Student: This site on a bacterial DUF3471 domain-containing protein mixes aromatic rings and prolines with charged side chains, mostly on loops. How can a 64-residue helical minibinder cover the greasy parts without stranding polar groups?

The target sequence is: LPTYAGTYDSAYWGPATISATESGLILTIGPARREYPLRHWEGDTFAFDPSGENAPPGSVSSARFADGTLTIDYFDENGLGTFTRGN

The starting binder is: SPEDEIRKMLKEKMAELDKQGLAKAEFLIEFLEYAHALKKAMDPENAEIVSEIFSELLKEIINQ

Predicted complex (target, then binder):
Amino acid sequence: LPTYAGTYDSAYWGPATISATESGLILTIGPARREYPLRHWEGDTFAFDPSGENAPPGSVSSARFADGTLTIDYFDENGLGTFTRGN
Amino acid sequence: SPEDEIRKMLKEKMAELDKQGLAKAEFLIEFLEYAHALKKAMDPENAEIVSEIFSELLKEIINQ
Repeated sequence: LPTYAGTYDSAYWGPATISATESGLILTIGPARREYPLRHWEGDTFAFDPSGENAPPGSVSSARFADGTLTIDYFDENGLGTFTRGN
Repeated sequence: SPEDEIRKMLKEKMAELDKQGLAKAEFLIEFLEYAHALKKAMDPENAEIVSEIFSELLKEIINQ
């Protein structure tokens, strides 16, 4: 059962919420609360497609869980892509 | 120079977003999306310059 579920906070990008569903993990992020189904890649690393007006077609971002953190490649500019679990 | 032109593009976008009165998280996400779009439109060398300048500007925003 998903130990990954929860809310991970960033002072810069806002909260990222991981939900465990029958279909797998869902990442919800951003002011519009866009939902991204996570695909398992390897170990604690997942992948998703950052869709949007400005995202290239076929773009892929990683989402890696480690020690109460979630690091999302799409947001990892200047090392700021690591979100920290609140509880 | 390509650096000067890219810096101008990014700064103009920041000014545009600032006029919209966005909350901080909205501003940063919109700015990030623009940077990704700009990198998509450019060759690898210029895309790297975008990343470098975006990081510089992002540090300024965060450390205000």

Tutor: Take it one mutant at a time. Every structure and outcome here is a computational prediction rather than an assay result.

Student: The starting binder has no reliable pose, so I can assign no contacts to its L32, in helix 2, or L58, in helix 3. Would L32K+L58K be a predicted upgrade for binding?

Tutor: No, a downgrade. The pose stays uncertain, so contacts cannot explain it.

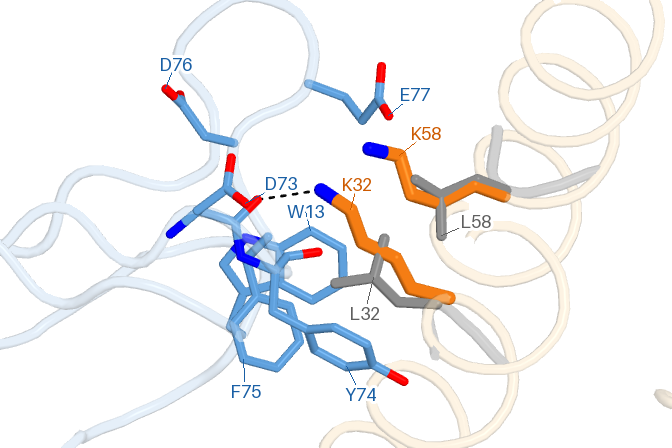
L32K+L58K near target W13 and Y74, with the old binder overlaid on the new pose; old side chains are gray, new ones orange and target residues blue. Only one of the repeated predictions is pictured each time, with dashes for its possible hydrogen bonds; the text follows the consensus of the predictions, so the two can differ.

Student: Binder F54 and L58, in helix 3, have no established partners. Does the prediction sort F54K+L58M as stronger, weaker or unchanged?

Tutor: Weaker, again without a dependable pose. Losing an aromatic ring might disturb the binder's own packing, but the two substitutions cannot be separated.

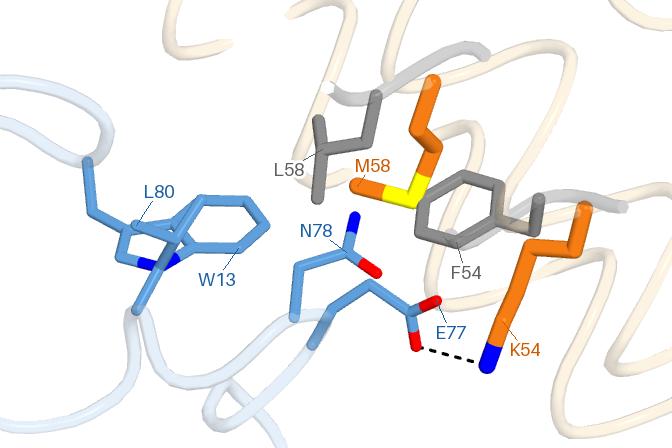
F54K+L58M beside target W13, E77, N78 and L80.

Student: Back to binder L32, still without known contacts. True or false: L32S is predicted to bind less tightly than the start.

Tutor: True. No convincing pose appears, so a small hydroxyl side chain is apparently not enough here.

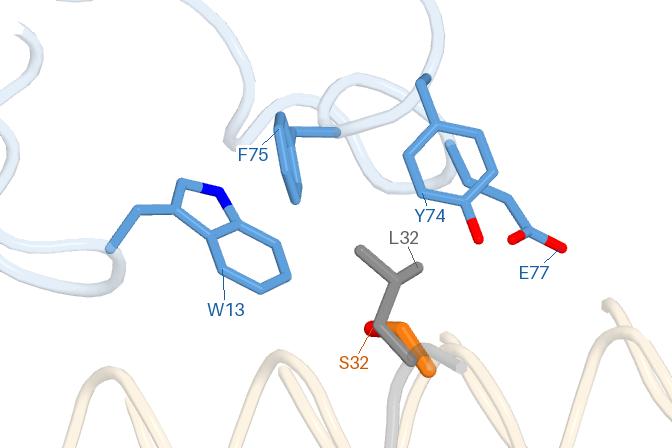
L32S near target W13, Y74, F75 and E77.

Student: Binder H36, in helix 2, has no assigned partner either. In the prediction, is H36M a gain, a loss or a wash?

Tutor: A loss. Methionine gives up the ring's hydrogen-bonding groups, but with no settled pose I cannot say that is why.

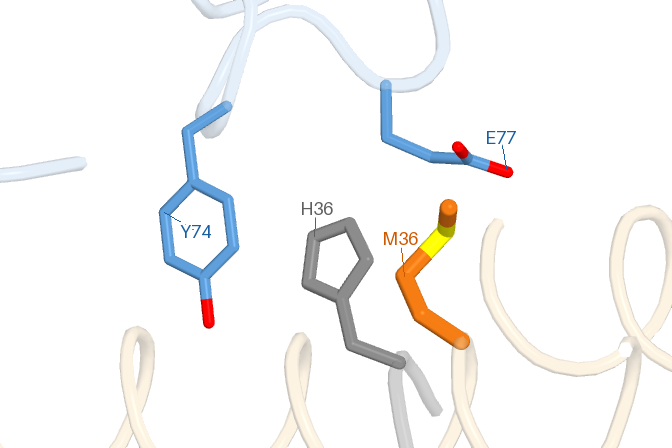
H36M beside target Y74 and E77.

Student: Contacts are also unknown for binder L28 and A37, in the same helix. Does predicted binding rise after L28I+A37R?

Tutor: No, it falls. The placement remains unresolved, and either the altered branching or the added charge could be responsible.

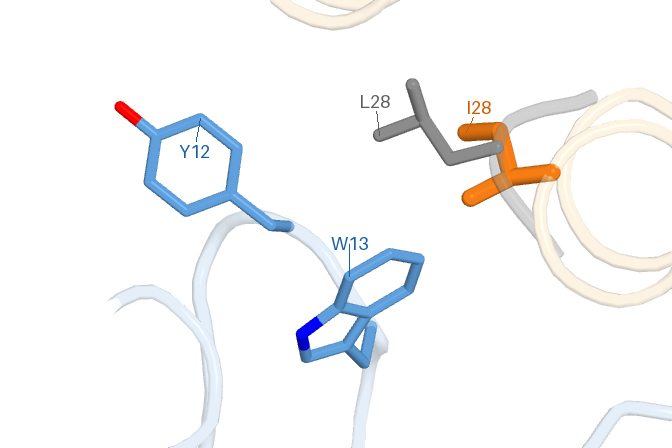
L28I beside target Y12 and W13.

Student: E33K reverses a charge in binder helix 2, at another position with no known partner. Is predicted binding tightened or loosened?

Tutor: Loosened, by the look of it, with no trustworthy pose to explain why. The start remains the best design so far.

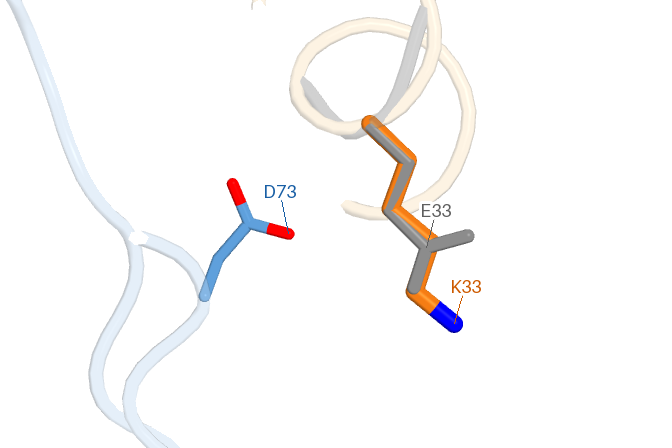
E33K near target D73, with the old binder overlaid on the new pose.

Student: Suppose binder L32, still without defined contacts, becomes asparagine. Would L32N be a predicted upgrade?

Tutor: Yes, a large one, and it is carried forward. A confident pose emerges, with N32 resting against target W13 and hydrogen-bonding to the backbone of target Y74. Its amide probably helps fix the helix in place. Leucine cannot make that bond, and serine may be too short to do both jobs.

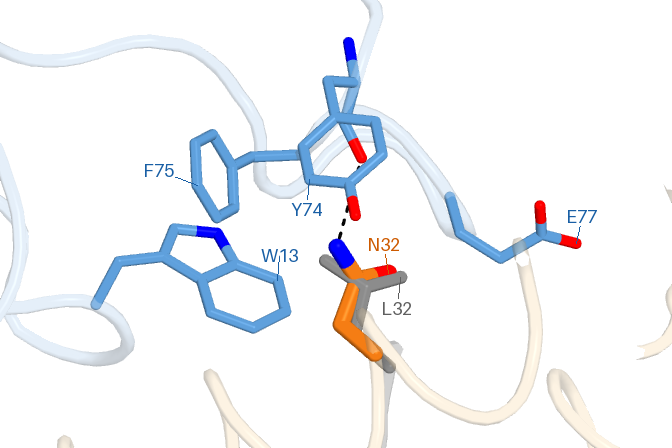
L32N among target W13, Y74, F75 and E77.

Student: Besides those N32 contacts, binder E26 grazes target P31, and binder S51, in helix 3, grazes target E77. Is E26M+N32Y+S51H predicted to be stronger, weaker or unchanged?

Tutor: Much weaker, and the pose dissolves. I suspect tyrosine is too bulky to replace the amide, though the other substitutions may contribute.

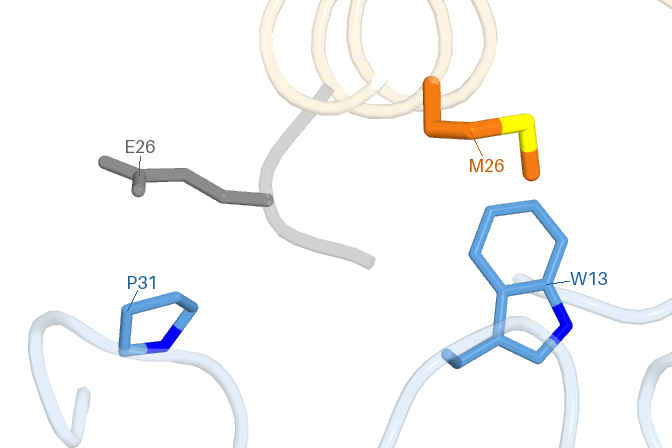
E26M near target W13 and P31, with the mutant overlaid on the earlier pose.

Student: Binder E33 now forms a salt bridge with target R34, on a strand. True or false: E33L is predicted to bind less tightly than the best design so far.

Tutor: True, by a wide margin, and no reliable pose remains. Leucine cannot pair with arginine, so this position seems to need an acid. That would also fit the earlier result with lysine.

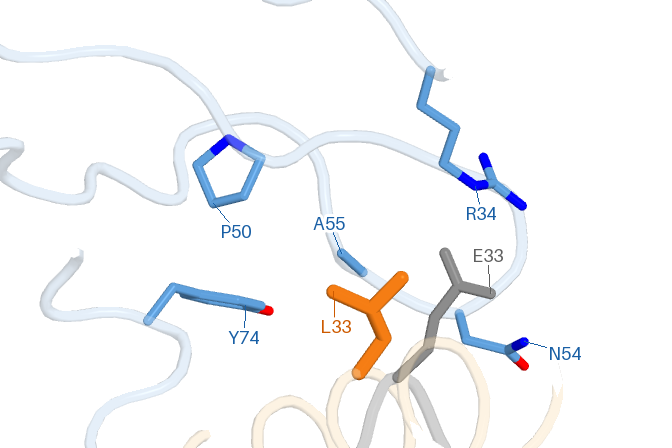
E33L near target R34, N54, A55 and Y74.

Student: In binder helix 2, A25 touches target W13 and K40 touches target P56. In helix 3, I62 lies against target Y12 and L80. Is A25L+K40E+I62L a predicted gain, loss or wash?

Tutor: A large loss. L25 adds target P31, E40 trades target P56 for a hydrogen bond to S59, and L62 keeps only target Y12. Binder L28, I29 and L58 also lose their packing on target Y12, W13 and N78, respectively. The new contacts may come at the price of shifting the helices.

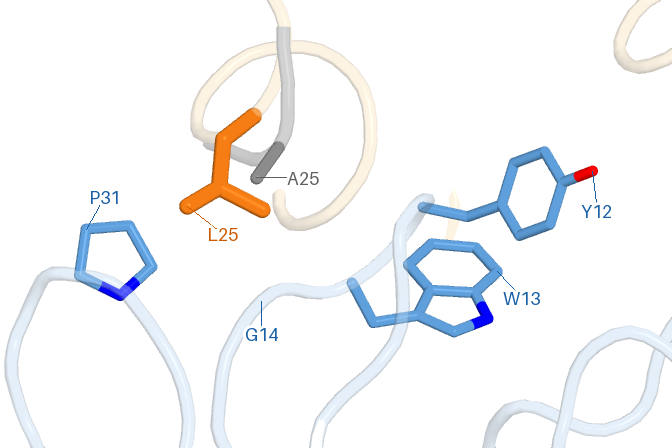
A25L beside target Y12, W13, G14 and P31.

Student: Binder E33 has its bridge to target R34, while binder F54 only brushes target E77. Does predicted binding rise after E33D+F54Y?

Tutor: Yes, sharply, and both are kept. D33 retains the bridge, packs against target N54 and hydrogen-bonds to target Y74. Binder Y54 merely skims target W13, E77 and N78. The shorter acid plausibly fits this polar cluster more snugly, but neither substitution is tested alone.

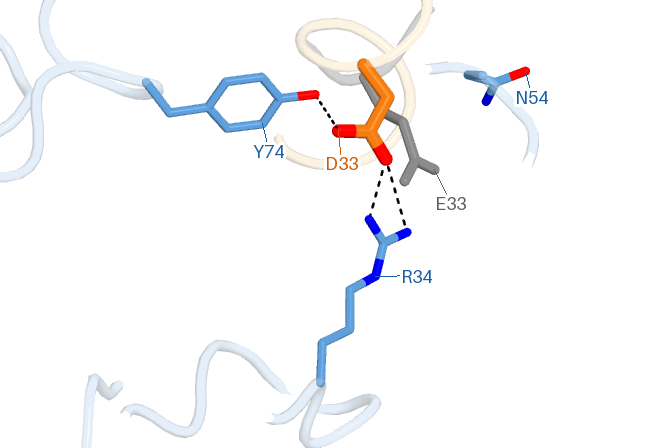
E33D with target R34, N54 and Y74.

Student: Binder L10, in helix 1, has no steady target contact. Early in helix 2, A25 now touches target W13 and P31, and E26 pairs with target R34. Does L10Y+A25P+E26D tighten or loosen predicted binding?

Tutor: It tightens it, making this the best design so far. Y10 has no steady partner either. P25 adds target G14, while D26 gives up the salt bridge to pack on target P31 and A32 and hydrogen-bond to the A32 backbone. Elsewhere, binder K13 bonds to target N54, binder A23 meets target P31, and binder I29 meets target I29, though a bond from binder S51 to target E77 goes. Proline and aspartate both suit the start of a helix and may seat it against this loop, but the credit belongs to the set.

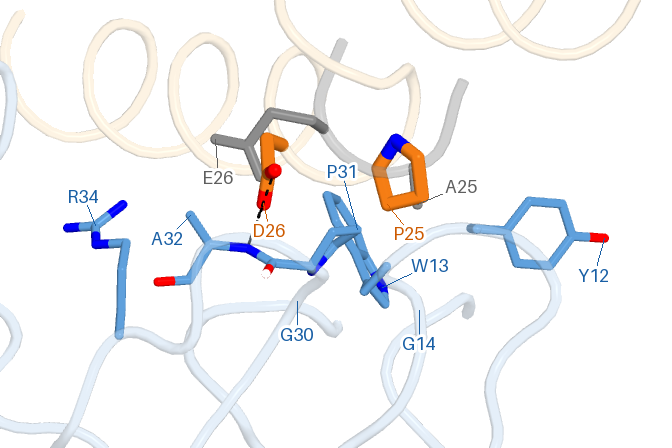
A25P+E26D near target W13, G14, P31, A32 and R34.

Student: Binder H36 packs against target P56, Y74 and E77 and bonds to the Y74 backbone. Binder K40 touches target P56 and bonds to the P57 backbone. Would H36N+K40F be a predicted upgrade?

Tutor: No, a steep downgrade. N36 touches and bonds to target Y74 alone, and F40 rests on target P56 and S59 without a hydrogen bond. Helix 3 gains contacts with target E77 and N78, but binder K13, A23 and P25 each lose one. The binder may be tilting away from its better fit.

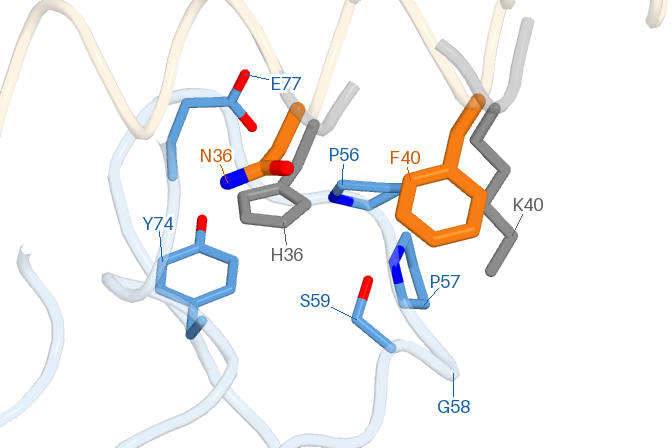
H36N+K40F near target P56, P57, S59, Y74 and E77.

Student: Binder L28 lies against target Y12 and W13. Where does the prediction put L28V: stronger, weaker or unchanged?

Tutor: Far weaker, with no dependable pose. Valine is still hydrophobic, but it probably cannot reach both rings, and branching next to the backbone suits a helix less well. Isoleucine, tried earlier in a pair, shares that branching.

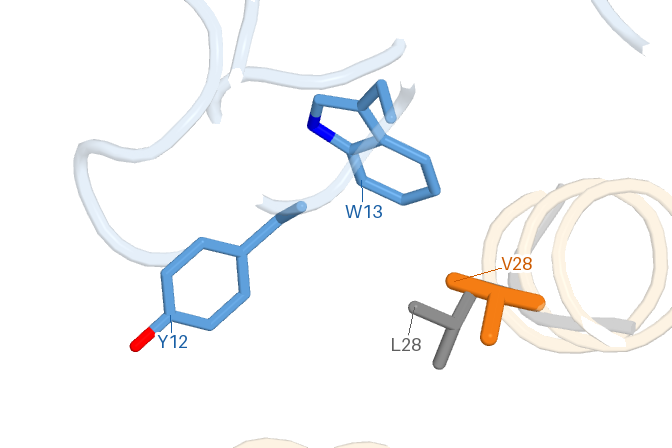
L28V beside target Y12 and W13.

Student: Binder K40 holds target P56 and the P57 backbone, and binder I62 touches target Y12. True or false: K40Q+I62E is predicted to bind less tightly than the best design so far.

Tutor: True, much less tightly. Both new residues keep their packing partners, but Q40 lacks the backbone bond. Binder H36 also loses target E77, and binder L58 loses target L80. The missing bond and a charge placed against an aromatic ring could both be costly.

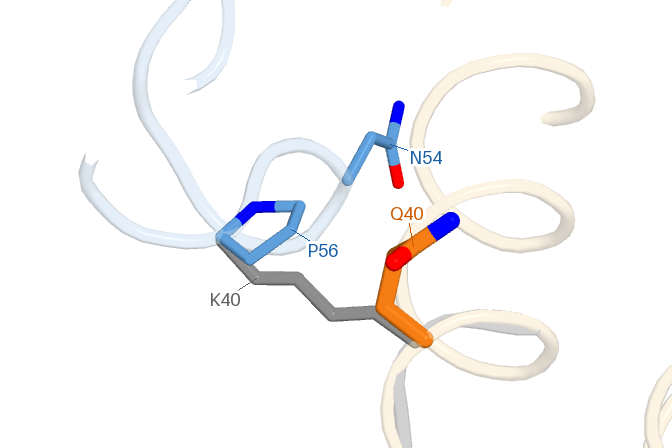
K40Q near target N54 and P56, with the old binder overlaid on the new pose.

Student: In binder helix 2, E30 and D33 both pair with target R34. E30 also bonds to target N54, while D33 touches target N54, A55 and Y74, bonding to the last. Binder K39 pairs with target E77. Is E30Y+D33E+K39Y a predicted gain, loss or wash?

Tutor: A heavy loss, and the pose becomes uncertain. Glutamate at 33 supported a pose earlier, so I suspect the removal of two salt bridges by the tyrosines, although nothing isolates them.

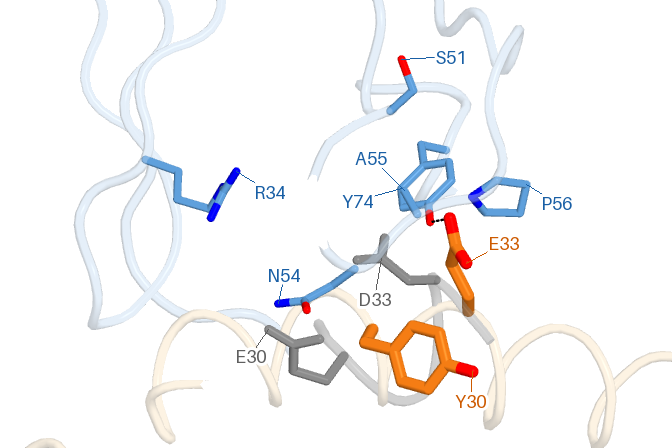
E30Y+D33E near target R34, N54, A55 and Y74.

Student: K40A trims the binder side chain that reaches target P56 and the P57 backbone. Does predicted binding rise?

Tutor: No, it falls. A40 still touches target P56, but the hydrogen bond is gone. Binder K13 and E30 also lose their bonds to target N54, and binder A23 leaves target P31. Lysine's long reach and terminal amine probably steady the helix, which fits the setbacks in the mutants carrying glutamate, phenylalanine or glutamine here.

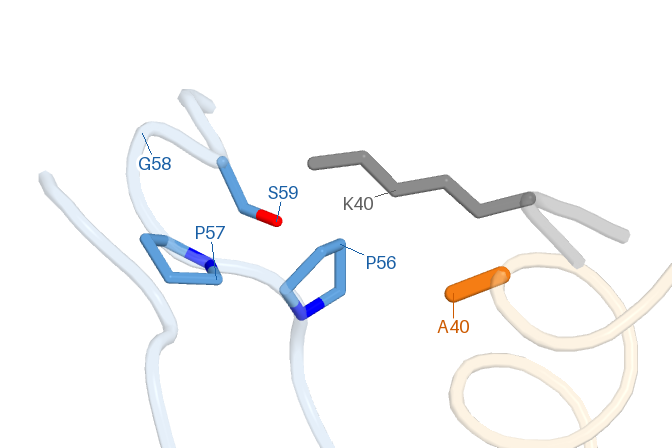
K40A beside target P56, P57, G58 and S59.

Student: Binder L28 covers target Y12 and W13, and binder K39 pairs with target E77. With L28Q+K39S, is predicted binding tightened or loosened?

Tutor: Greatly loosened, by the look of it, and no clear pose survives. A polar amide probably suits those rings poorly, and serine cannot form the salt bridge. Either could account for it.

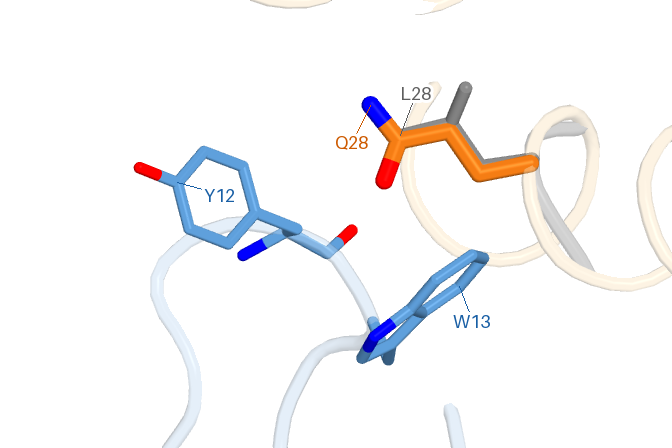
L28Q near target Y12 and W13, with the mutant overlaid on the earlier pose.

Student: Which design comes out best overall?

Tutor: The one carrying L10Y+A25P+E26D+L32N+E33D+F54Y. It has a confident modelled interface and is predicted to bind far better than the start.

Its sequence is: SPEDEIRKMYKEKMAELDKQGLAKPDFLIEFNDYAHALKKAMDPENAEIVSEIYSELLKEIINQ

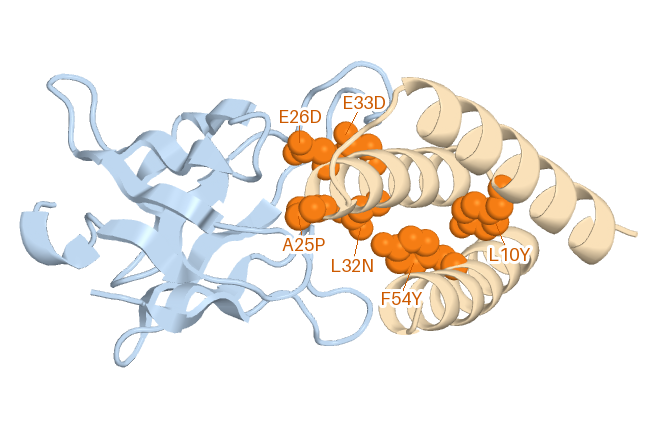
The final complex, with the target pale blue, the binder pale orange and side chains that differ from the start as orange spheres.

Student: So what does this target want from a binder?

Tutor: The predictions favor an interface carried mainly by helix 2. Single substitutions give the clearest evidence: leucine at binder position 28 against target Y12 and W13, asparagine at 32 for the target Y74 backbone, an acid at 33 for target R34, and lysine at 40 for the target P57 backbone.

With less certainty, they favor aspartate as that acid, binder P25 and D26 against the loop around target P31, and binder H36 beside target Y74. The best design also pairs binder E30 with target R34 and binder K39 with target E77, while hydrophobic I29, L58 and I62 on the binder add packing.

They argue against shortening the leucine at 28, putting a greasy or positive side chain at 33, or trading backbone hydrogen bonds and salt bridges for extra hydrophobic bulk.